Design notes on an antibody Fv against a Terriglobus DUF721 domain-containing protein

Target sequence: MQTMRDLLRSVLGDSLSALPPVERLAAAWPVAAGSSIAVHSLVARLEGTVVTVHVADRAWLQQLRSMTPQLRGELSRIARVPLTDILFEYSHD

Starting Fv: VH: DVHLQESGPGLVKPSQSLSLTCYVTGYSSTSKPIFTWIRQFPGNKLEWMGYITSDGNTGYNPSLKNRISITRDTSKNQFFLKLNSVTAEDTASYYCAALLVINGEQFWYWGQGTTLTVSS VL: QIVLTQSPAIMSASPGEKVTLTCSASSTDFNAILYWYQQKPGSSPKLWIYSGFMLASGVPARFSGSGSGTSYSLTISSLEAEDGASYFCHQLDSSGATFGGGTKLEIK

Modelled complex:
Amino acid sequence: MQTMRDLLRSVLGDSLSALPPVERLAAAWPVAAGSSIAVHSLVARLEGTVVTVHVADRAWLQQLRSMTPQLRGELSRIARVPLTDILFEYSHD
Amino acid sequence: DVHLQESGPGLVKPSQSLSLTCYVTGYSSTSKPIFTWIRQFPGNKLEWMGYITSDGNTGYNPSLKNRISITRDTSKNQFFLKLNSVTAEDTASYYCAALLVINGEQFWYWGQGTTLTVSS
Amino acid sequence: QIVLTQSPAIMSASPGEKVTLTCSASSTDFNAILYWYQQKPGSSPKLWIYSGFMLASGVPARFSGSGSGTSYSLTISSLEAEDGASYFCHQLDSSGATFGGGTKLEIK
Repeated sequence: MQTMRDLLRSVLGDSLSALPPVERLAAAWPVAAGSSIAVHSLVARLEGTVVTVHVADRAWLQQLRSMTPQLRGELSRIARVPLTDILFEYSHD
Repeated sequence: DVHLQESGPGLVKPSQSLSLTCYVTGYSSTSKPIFTWIRQFPGNKLEWMGYITSDGNTGYNPSLKNRISITRDTSKNQFFLKLNSVTAEDTASYYCAALLVINGEQFWYWGQGTTLTVSS
Repeated sequence: QIVLTQSPAIMSASPGEKVTLTCSASSTDFNAILYWYQQKPGSSPKLWIYSGFMLASGVPARFSGSGSGTSYSLTISSLEAEDGASYFCHQLDSSGATFGGGTKLEIK
């Protein structure tokens, strides 16, 4: 049947329905990207349908950029916000 | 606050079935909790056993799939564990737990646990 | 199934020390969700950290979570006597839900 992770993703999306889109994306990011990615990153802003994610570990940038299609799809589905792209930017904060 | 309380027989003979009840209070009907059973063996190892959703959908640990059943009674805010064909290896403390997500924040509420011994 | 390993099984430290507990997964699942639980003798586990780094409500700020790749850590910046407990990691991934074996942190 469904995994516990799939269930978490579904109930997370339901819990966010009253929030503005950028706040939904920020709250969904740790579950969409998973814990190993989220410990070094955060949603910074949404401009149109493009979300910017700040990454605190420069070593991750190239890998995250290669994963953009999967991460964008998961984030958009969980947060219920239409997205056309994710831009990853290095940031200390 | 969500509170969970396990209830069961304490002692079960080998080859019989173990039946436990979890009593749940303090959650909003608008929440969609995911109810779970977890057990802790002597030596402290934890094992996730399975879940039941607010809609009645279930999922089980593959190692228990042939022996486990989780059900619920929505009218009494109770959910149940049945484990068939028990052996001494099923001796453990059994916990019920609930996962709730409220405004993006995750909460895992656990009962106090109930010890079950399988012995002749 | 992905196995979570926590070593050592028992660790001792004195009040005021910085303590780091580790949890390692046997294989990579980038989308895995990691939890940390604290358990005191005679009590059920309590959620301590969710999604790898988010402190649960009521958890003191001296605790933090981090990770890299398949390795996650829970850090206590300055140990307090009340922190003596067993700590378990718990992962949700494509194969299901799994707990680590735990580390018992003893205060000395």

The target was a DUF721 domain-containing protein from Terriglobus, or possibly one domain of it. Nothing was measured experimentally; all structures and binding effects are computational predictions. Numbering runs sequentially along each chain rather than by an antibody scheme, and binder residues are marked VH or VL.

The site was mostly helical and had two parts. The target's N-terminal stretch presented the hydrophobic Met4, Leu7, Leu8, Val11 and Leu12, mainly to VH, with salt bridges from target Asp14 to VH Lys32 and from target Arg5 to VL Asp29. The stretch from target Pro30 to His40 faced VL, as did target Trp60 and Met67. Each variant made one replacement in the current lead, which was initially the starting Fv.

Variant 1 changed VL phenylalanine 30 to isoleucine, in CDR-L1. The modelled interface was plausibly more stable. Phenylalanine had rested on target Trp60 and Met67; isoleucine kept both and also reached target Ile37. Nearby, a hydrogen bond from VL Asn31 moved from the backbone of target Ala32 to that of Ala33, and the backbone of VL Gly69 bonded to target Ser36. The smaller, branched side chain may have let the loop settle better against this hydrophobic patch. This variant became the current lead.

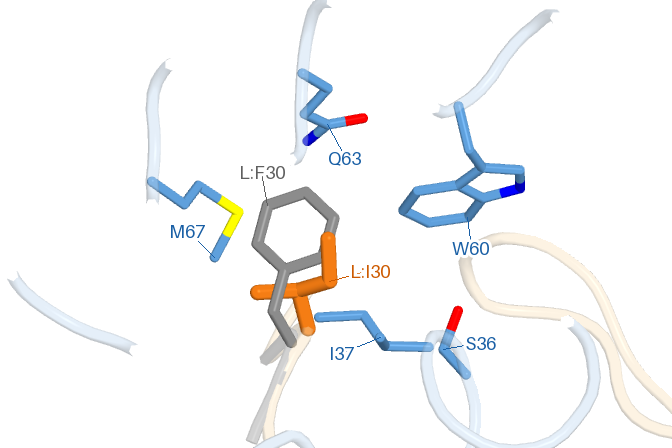
VL phenylalanine 30 (gray) to isoleucine (orange), with target Ser36, Ile37, Trp60, Gln63 and Met67 in blue. These views use one predicted model apiece and draw its polar contacts as dashes; the text goes by what most predictions agree on, which may be fewer bonds.

Variant 2 changed VL asparagine 31 to methionine, also in CDR-L1. On this prediction, binding would be far weaker. Asparagine had hydrogen-bonded to target Gln70 and the backbone of Ala33, while its own backbone bonded to target Arg5. The methionine variant could not be placed reliably on the target, so its contacts were unknown. A long, unbranched side chain may have been hard to accommodate here. The lead was unchanged.

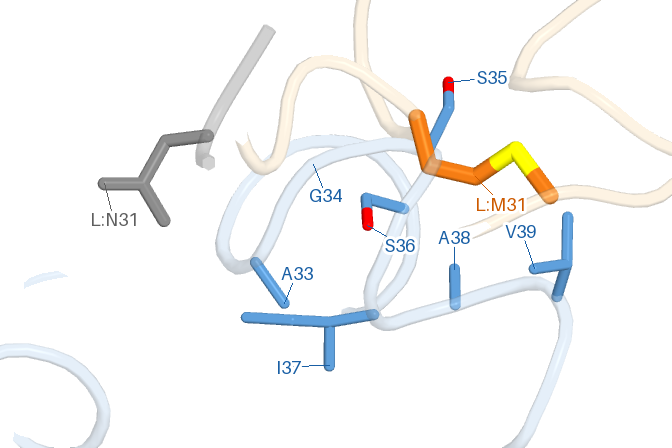
VL asparagine 31 to methionine, laid onto the earlier design's pose, with target Ala33 through Val39.

Variant 3 changed VH glycine 104 to leucine, in CDR-H3. The predicted affinity was much lower. The glycine backbone had hydrogen-bonded to target Ser15. Leucine lost that bond and lay against target Leu16, Leu19 and Ala27 instead. Glycine permits backbone shapes that other residues adopt poorly, so the new hydrophobic contacts may have come at the cost of the loop's fit. Glycine was retained.

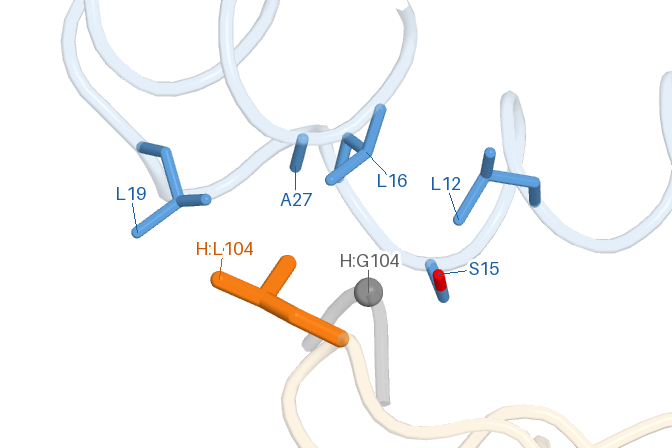
VH glycine 104 to leucine, with target Leu12, Ser15, Leu16, Leu19 and Ala27.

Variant 4 changed VL methionine 54 to lysine, in CDR-L2. The computed interface was plausibly more stable. Methionine had made no consistent contact with the target, and lysine only grazed target Pro30. Elsewhere, VL Ile33 left target Leu8, VL Tyr72 left target Ser35, and VL Gly67 lost its backbone hydrogen bond to target His40. These contacts did not explain the gain, although lysine generally suits a water-exposed edge better than methionine does. This variant became the current lead, carrying VL Ile30 and Lys54.

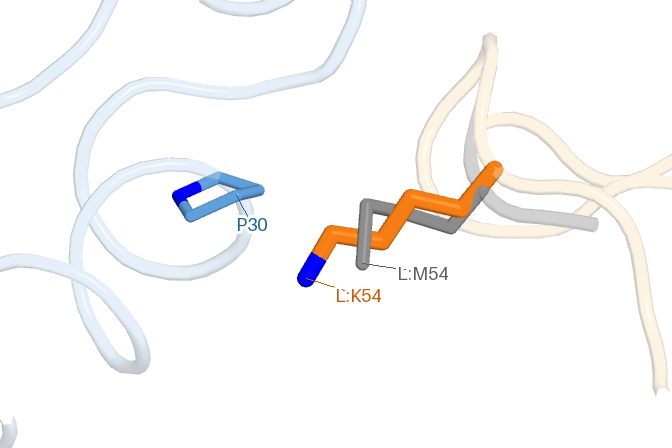
VL methionine 54 to lysine, with target Pro30.

Variant 5 changed VL glycine 52 to leucine, in CDR-L2. Binding was predicted to be much weaker. In the lead, the glycine backbone hydrogen-bonded to target Ser35. Leucine exchanged this bond for side-chain contact with target Ser35 and Val39, while VL Ile33 returned to target Leu8. The added bulk probably kept the backbone from approaching closely enough to bond. The replacement was dropped.

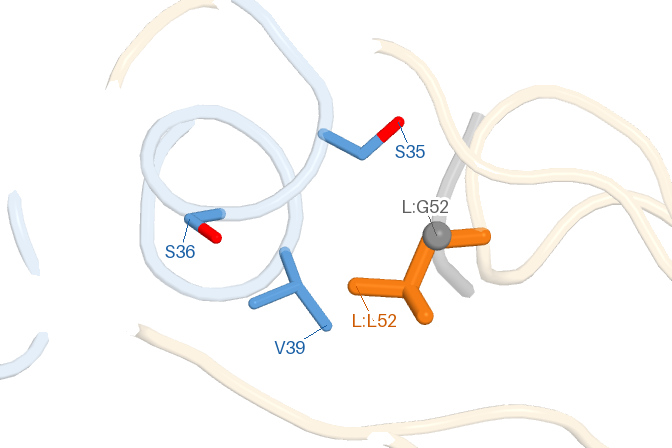
VL glycine 52 to leucine, with target Ser35, Ser36 and Val39.

Variant 6 changed VL asparagine 31 to glycine. The expected affinity was lower. The backbone bond to target Arg5 survived, but the side-chain bonds to target Ala33 and Gln70 disappeared. VL Ile30 also lost target Trp60, VL Gly69 lost target Ser36, and VL Ala97 lost target Met4, although the VL contacts shed in variant 4 returned. Removing the side chain may have left CDR-L1 less well supported. Asparagine stayed.

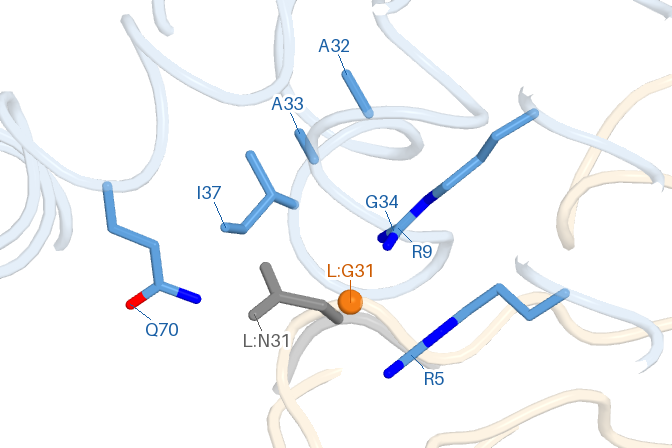
VL asparagine 31 to glycine, with target Arg5, Arg9, Ala32, Ala33, Gly34, Ile37 and Gln70.

Variant 7 changed VL leucine 92 to tyrosine, in CDR-L3. The modelled interface was plausibly far less stable. Tyrosine kept leucine's contacts with target Met4 and Arg5 and extended to Leu8, and backbone hydrogen bonds formed from VH Asn103 to target Ser15 and from VL Gly67 to target His40. However, VH Thr36 and Trp48 came away from target Met4, and the salt bridge between VH Lys32 and target Asp14 broke. The larger ring seemed to disturb how the target's N-terminal helix sat between the chains. Leucine was kept.

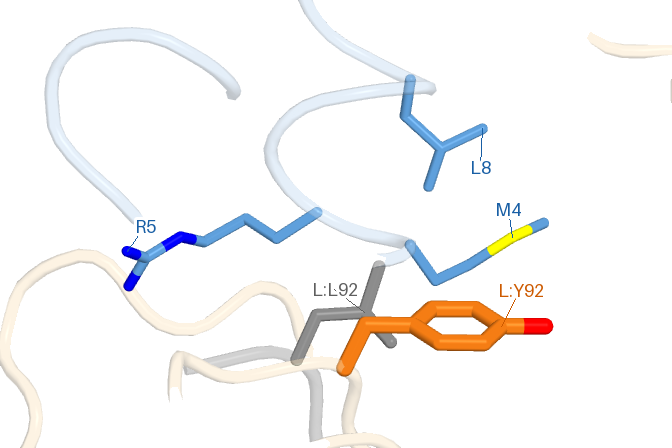
VL leucine 92 to tyrosine, with target Met4, Arg5 and Leu8.

Variant 8 changed VH tyrosine 51 to arginine, in CDR-H2. On this prediction, the replacement would weaken binding greatly. Arginine still bonded to the backbone of target Gln2 and touched Met4 and Leu7, but it no longer packed against Gln2. Target Met4 also lost contact with VH Thr36 and VL Ala97. A flexible, charged side chain was probably a poor substitute for an aromatic wall beside these hydrophobic residues. The lead kept its tyrosine.

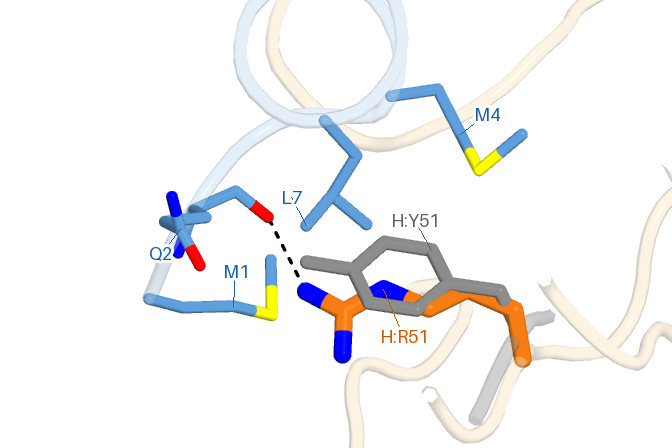
VH tyrosine 51 to arginine, with target Met1, Gln2, Met4 and Leu7.

Variant 9 changed VH isoleucine 34 to tyrosine, in CDR-H1. The computed affinity was far lower. Isoleucine had sat against target Met4, Leu7 and Val11, along one face of the helix. No dependable binding arrangement emerged with tyrosine, so crowding by its larger, polar-tipped ring was only a possible explanation. The variant was set aside.

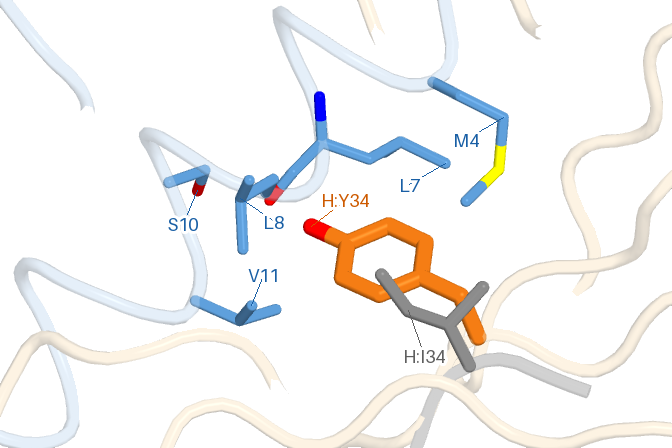
VH isoleucine 34 to tyrosine, laid onto the earlier design's pose, with target Met4, Leu7, Leu8, Ser10 and Val11.

Variant 10 changed VL aspartate 29 to glutamate, in CDR-L1. The predicted interface was plausibly less stable. The salt bridge to target Arg5 persisted, but its surroundings rearranged. VL Asn31 traded its bonds to target Ala33 and Gln70 for a side-chain bond to Arg5, the backbone bond to target Ser36 passed from VL Gly69 to VL Ile30, and VL Ile33 regained target Leu8. The extra methylene may have shifted the loop in preserving the charge pair. Aspartate was retained.

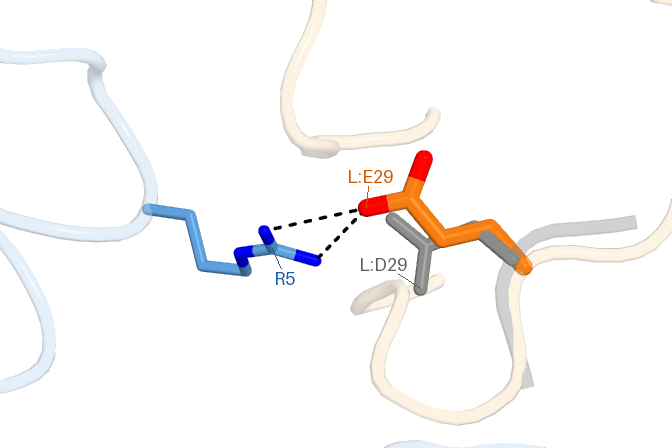
VL aspartate 29 to glutamate, with target Arg5.

Variant 11 changed VL tyrosine 35 to arginine, at the end of CDR-L1. Binding was expected to be far weaker. Tyrosine had only brushed target Leu8, and the arginine variant gave no trustworthy model of the complex. So light a contact did not account for the loss. The ring may have supported the surrounding loops in a place ill suited to a charge. The lead did not change.

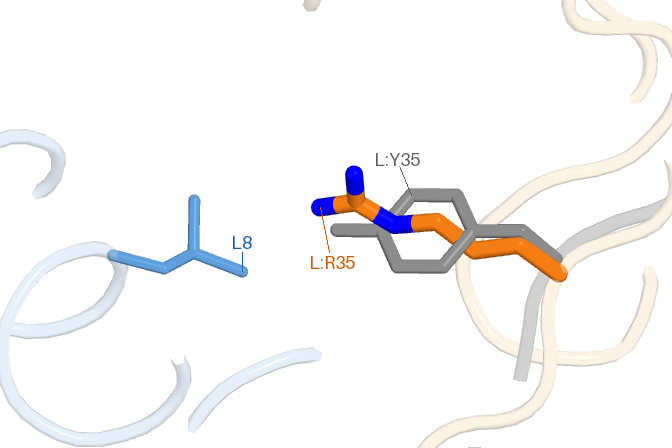
VL tyrosine 35 to arginine, laid onto the earlier design's pose, with target Leu8.

Variant 12 changed VL asparagine 31 to leucine. The predicted affinity was about the same. Leucine preserved the backbone bond to target Arg5 and lay against Ala33, without the hydrogen bonds to target Ala33 and Gln70. Packing by a branched side chain of similar shape apparently made up for them. This also suggested that methionine's difficulty had been its shape rather than its hydrophobicity. Asparagine remained in the lead.

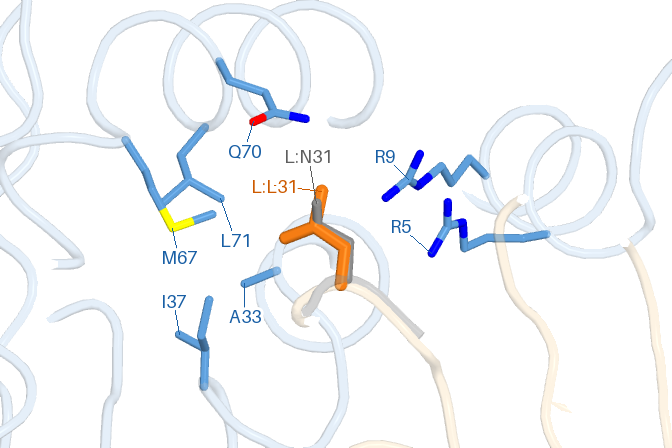
VL asparagine 31 to leucine, with target Arg5, Arg9, Ala33, Ile37, Met67, Gln70 and Leu71.

Variant 13 changed VL serine 51 to lysine, in CDR-L2. The computed interface was plausibly much less stable. Serine had bonded through its backbone to target Ser35. With lysine, the position of the Fv on the target was too uncertain to assign contacts. Length, positive charge or both could have been responsible, and the replacement was not carried forward.

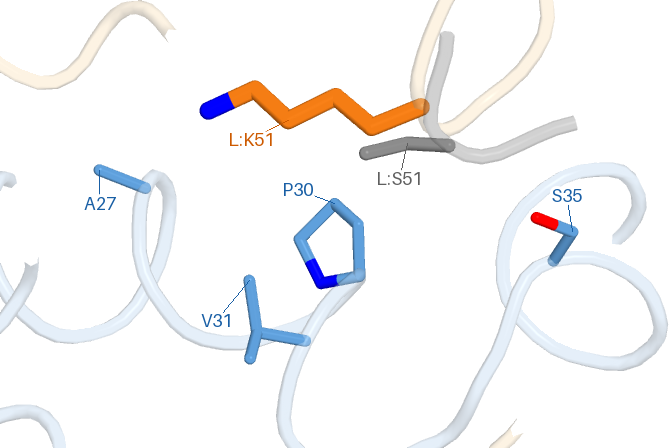
VL serine 51 to lysine, with target Ala27, Pro30, Val31 and Ser35.

Variant 14 changed VL asparagine 31 to threonine. On this prediction, binding would be essentially no different. Threonine kept the backbone bond to target Arg5, added a side-chain bond to it and rested on target Ala33, giving up asparagine's bonds to Ala33 and Gln70. Taken with leucine, glycine and methionine, this pointed to a preference for a compact, branched side chain, polar or not. The lead stayed as it was.

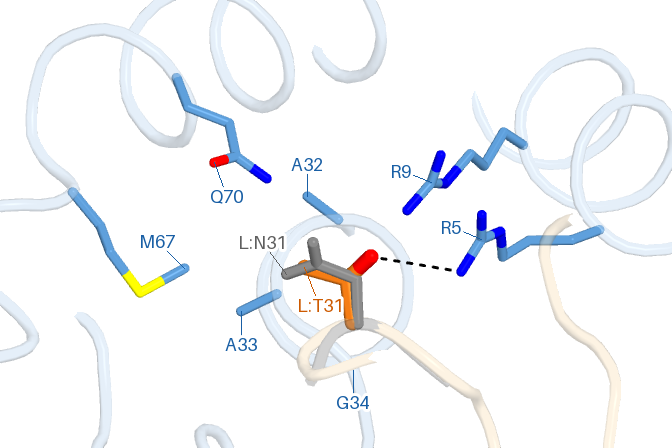
VL asparagine 31 to threonine, with target Arg5, Arg9, Ala32, Ala33, Gly34, Met67 and Gln70.

Variant 15 changed VL serine 51 to aspartate. The expected affinity was about the same. Aspartate held the backbone bond to target Ser35 and added contact with Pro30. VL Ile33, Gly67 and Tyr72 also recovered their contacts with target Leu8, His40 and Ser35, respectively. A short acidic side chain appeared to fit, but the extra contacts brought no clear benefit, and serine was kept.

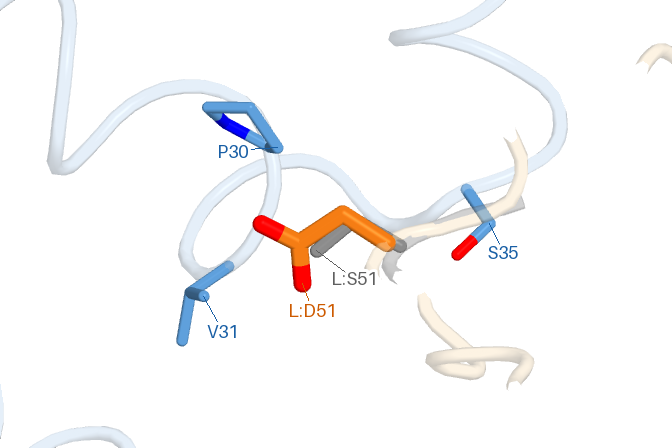
VL serine 51 to aspartate, with target Pro30, Val31 and Ser35.

Variant 16 changed VH threonine 58 to serine, in CDR-H2. The modelled interface was plausibly as stable as before. Both residues made only glancing contact with target Met1, so the methyl group that was removed probably contributed little at this edge. The lead retained threonine.

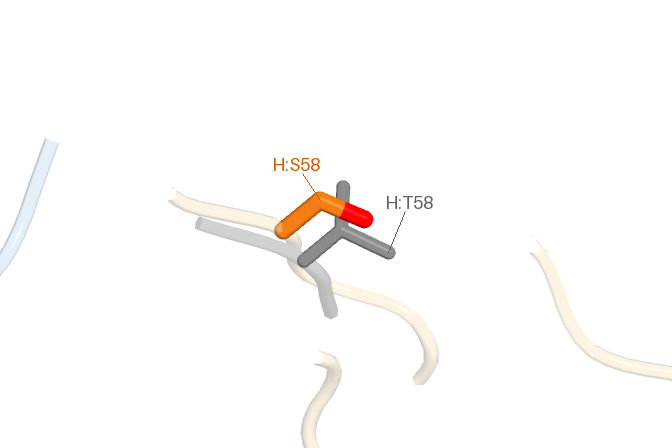
VH threonine 58 to serine, with no target residue close enough to be drawn.

Variant 17 changed VH leucine 99 to methionine, in CDR-H3. Binding was predicted to be about as strong as before. Leucine had scarcely reached target Leu8, whereas methionine lay against Leu8 and Val11. The cost of ordering a more flexible side chain may have offset the added hydrophobic contact. The replacement was not adopted.

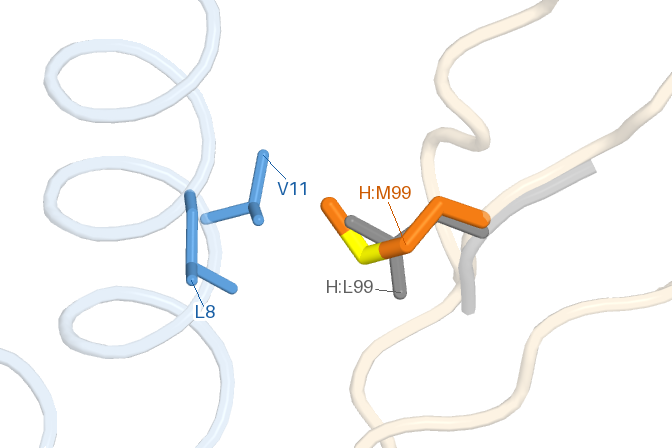
VH leucine 99 to methionine, with target Leu8 and Val11.

Variant 18 changed VL serine 51 to tyrosine. The computed affinity was lower. Tyrosine kept the backbone bond to target Ser35 and leaned on Pro30 and Val31, while VL Gly67 and Tyr72 regained target His40 and Ser35. The bond to target Ser36 moved from VL Gly69 to VL Ile30, and VL Ala97 lost target Met4. Alongside lysine and aspartate, this suggested that only short side chains fitted here comfortably. Serine stayed.

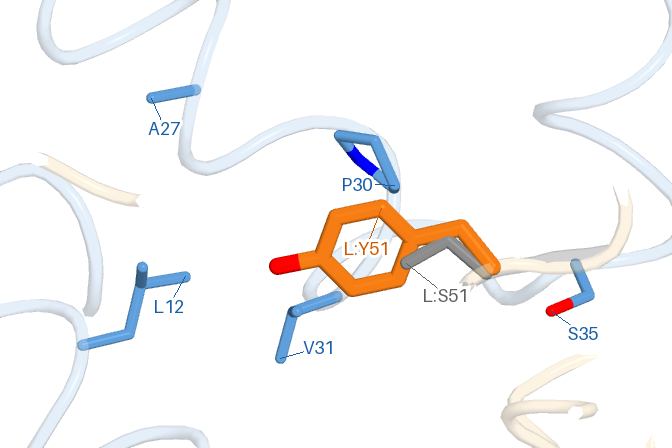
VL serine 51 to tyrosine, with target Leu12, Ala27, Pro30, Val31 and Ser35.

The best design overall was variant 4, combining VL phenylalanine 30 to isoleucine with VL methionine 54 to lysine. It was predicted to bind far better than the starting Fv, and its interface was modelled with confidence.

Final Fv: VH: DVHLQESGPGLVKPSQSLSLTCYVTGYSSTSKPIFTWIRQFPGNKLEWMGYITSDGNTGYNPSLKNRISITRDTSKNQFFLKLNSVTAEDTASYYCAALLVINGEQFWYWGQGTTLTVSS VL: QIVLTQSPAIMSASPGEKVTLTCSASSTDINAILYWYQQKPGSSPKLWIYSGFKLASGVPARFSGSGSGTSYSLTISSLEAEDGASYFCHQLDSSGATFGGGTKLEIK

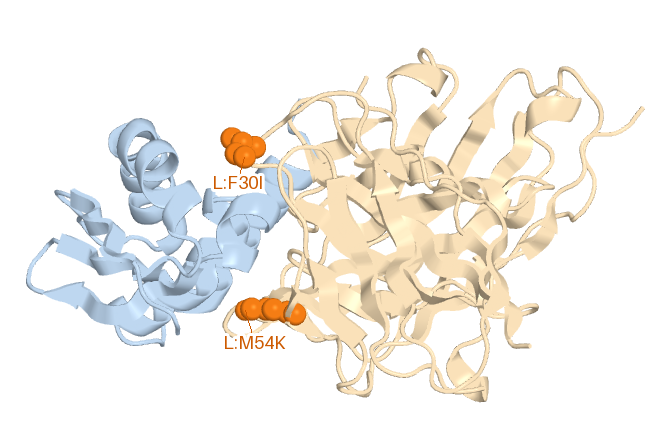
The whole final complex, with the target in pale blue, the binder in pale orange and the changed side chains, VL Ile30 and Lys54, as orange spheres.

Along the target's N-terminal helix, the predictions favored a closely fitted, largely hydrophobic surface. VH Ile34, Thr36, Trp48, Tyr51 and Trp108 surrounded target Met4 together with VL Leu92 and Ala97, while VH Val101 covered target Val11 and Leu12. Aliphatic side chains were preferred to tyrosine at VH 34 and VL 92, and tyrosine to arginine at VH 51 and VL 35. VH Lys32 paired with target Asp14 and VL Asp29 with target Arg5, where the shorter acid did better.

On the VL side, the predictions favored isoleucine at position 30 against target Ile37 and Trp60, a compact, branched residue at VL 31, and lysine over methionine at the peripheral VL 54. The backbones of VL Ala32, Leu34, Ser51 and Gly52 bonded to target Ser35, and this close approach went with a short side chain at VL 51 and glycine at VL 52. Glycine was likewise preferred at VH 104, beside target Ser15. The changes to avoid, on these predictions, were added bulk at these close approaches and positive charge beside the hydrophobic helix face. Larger side chains often touched more of the target while lowering the predicted affinity.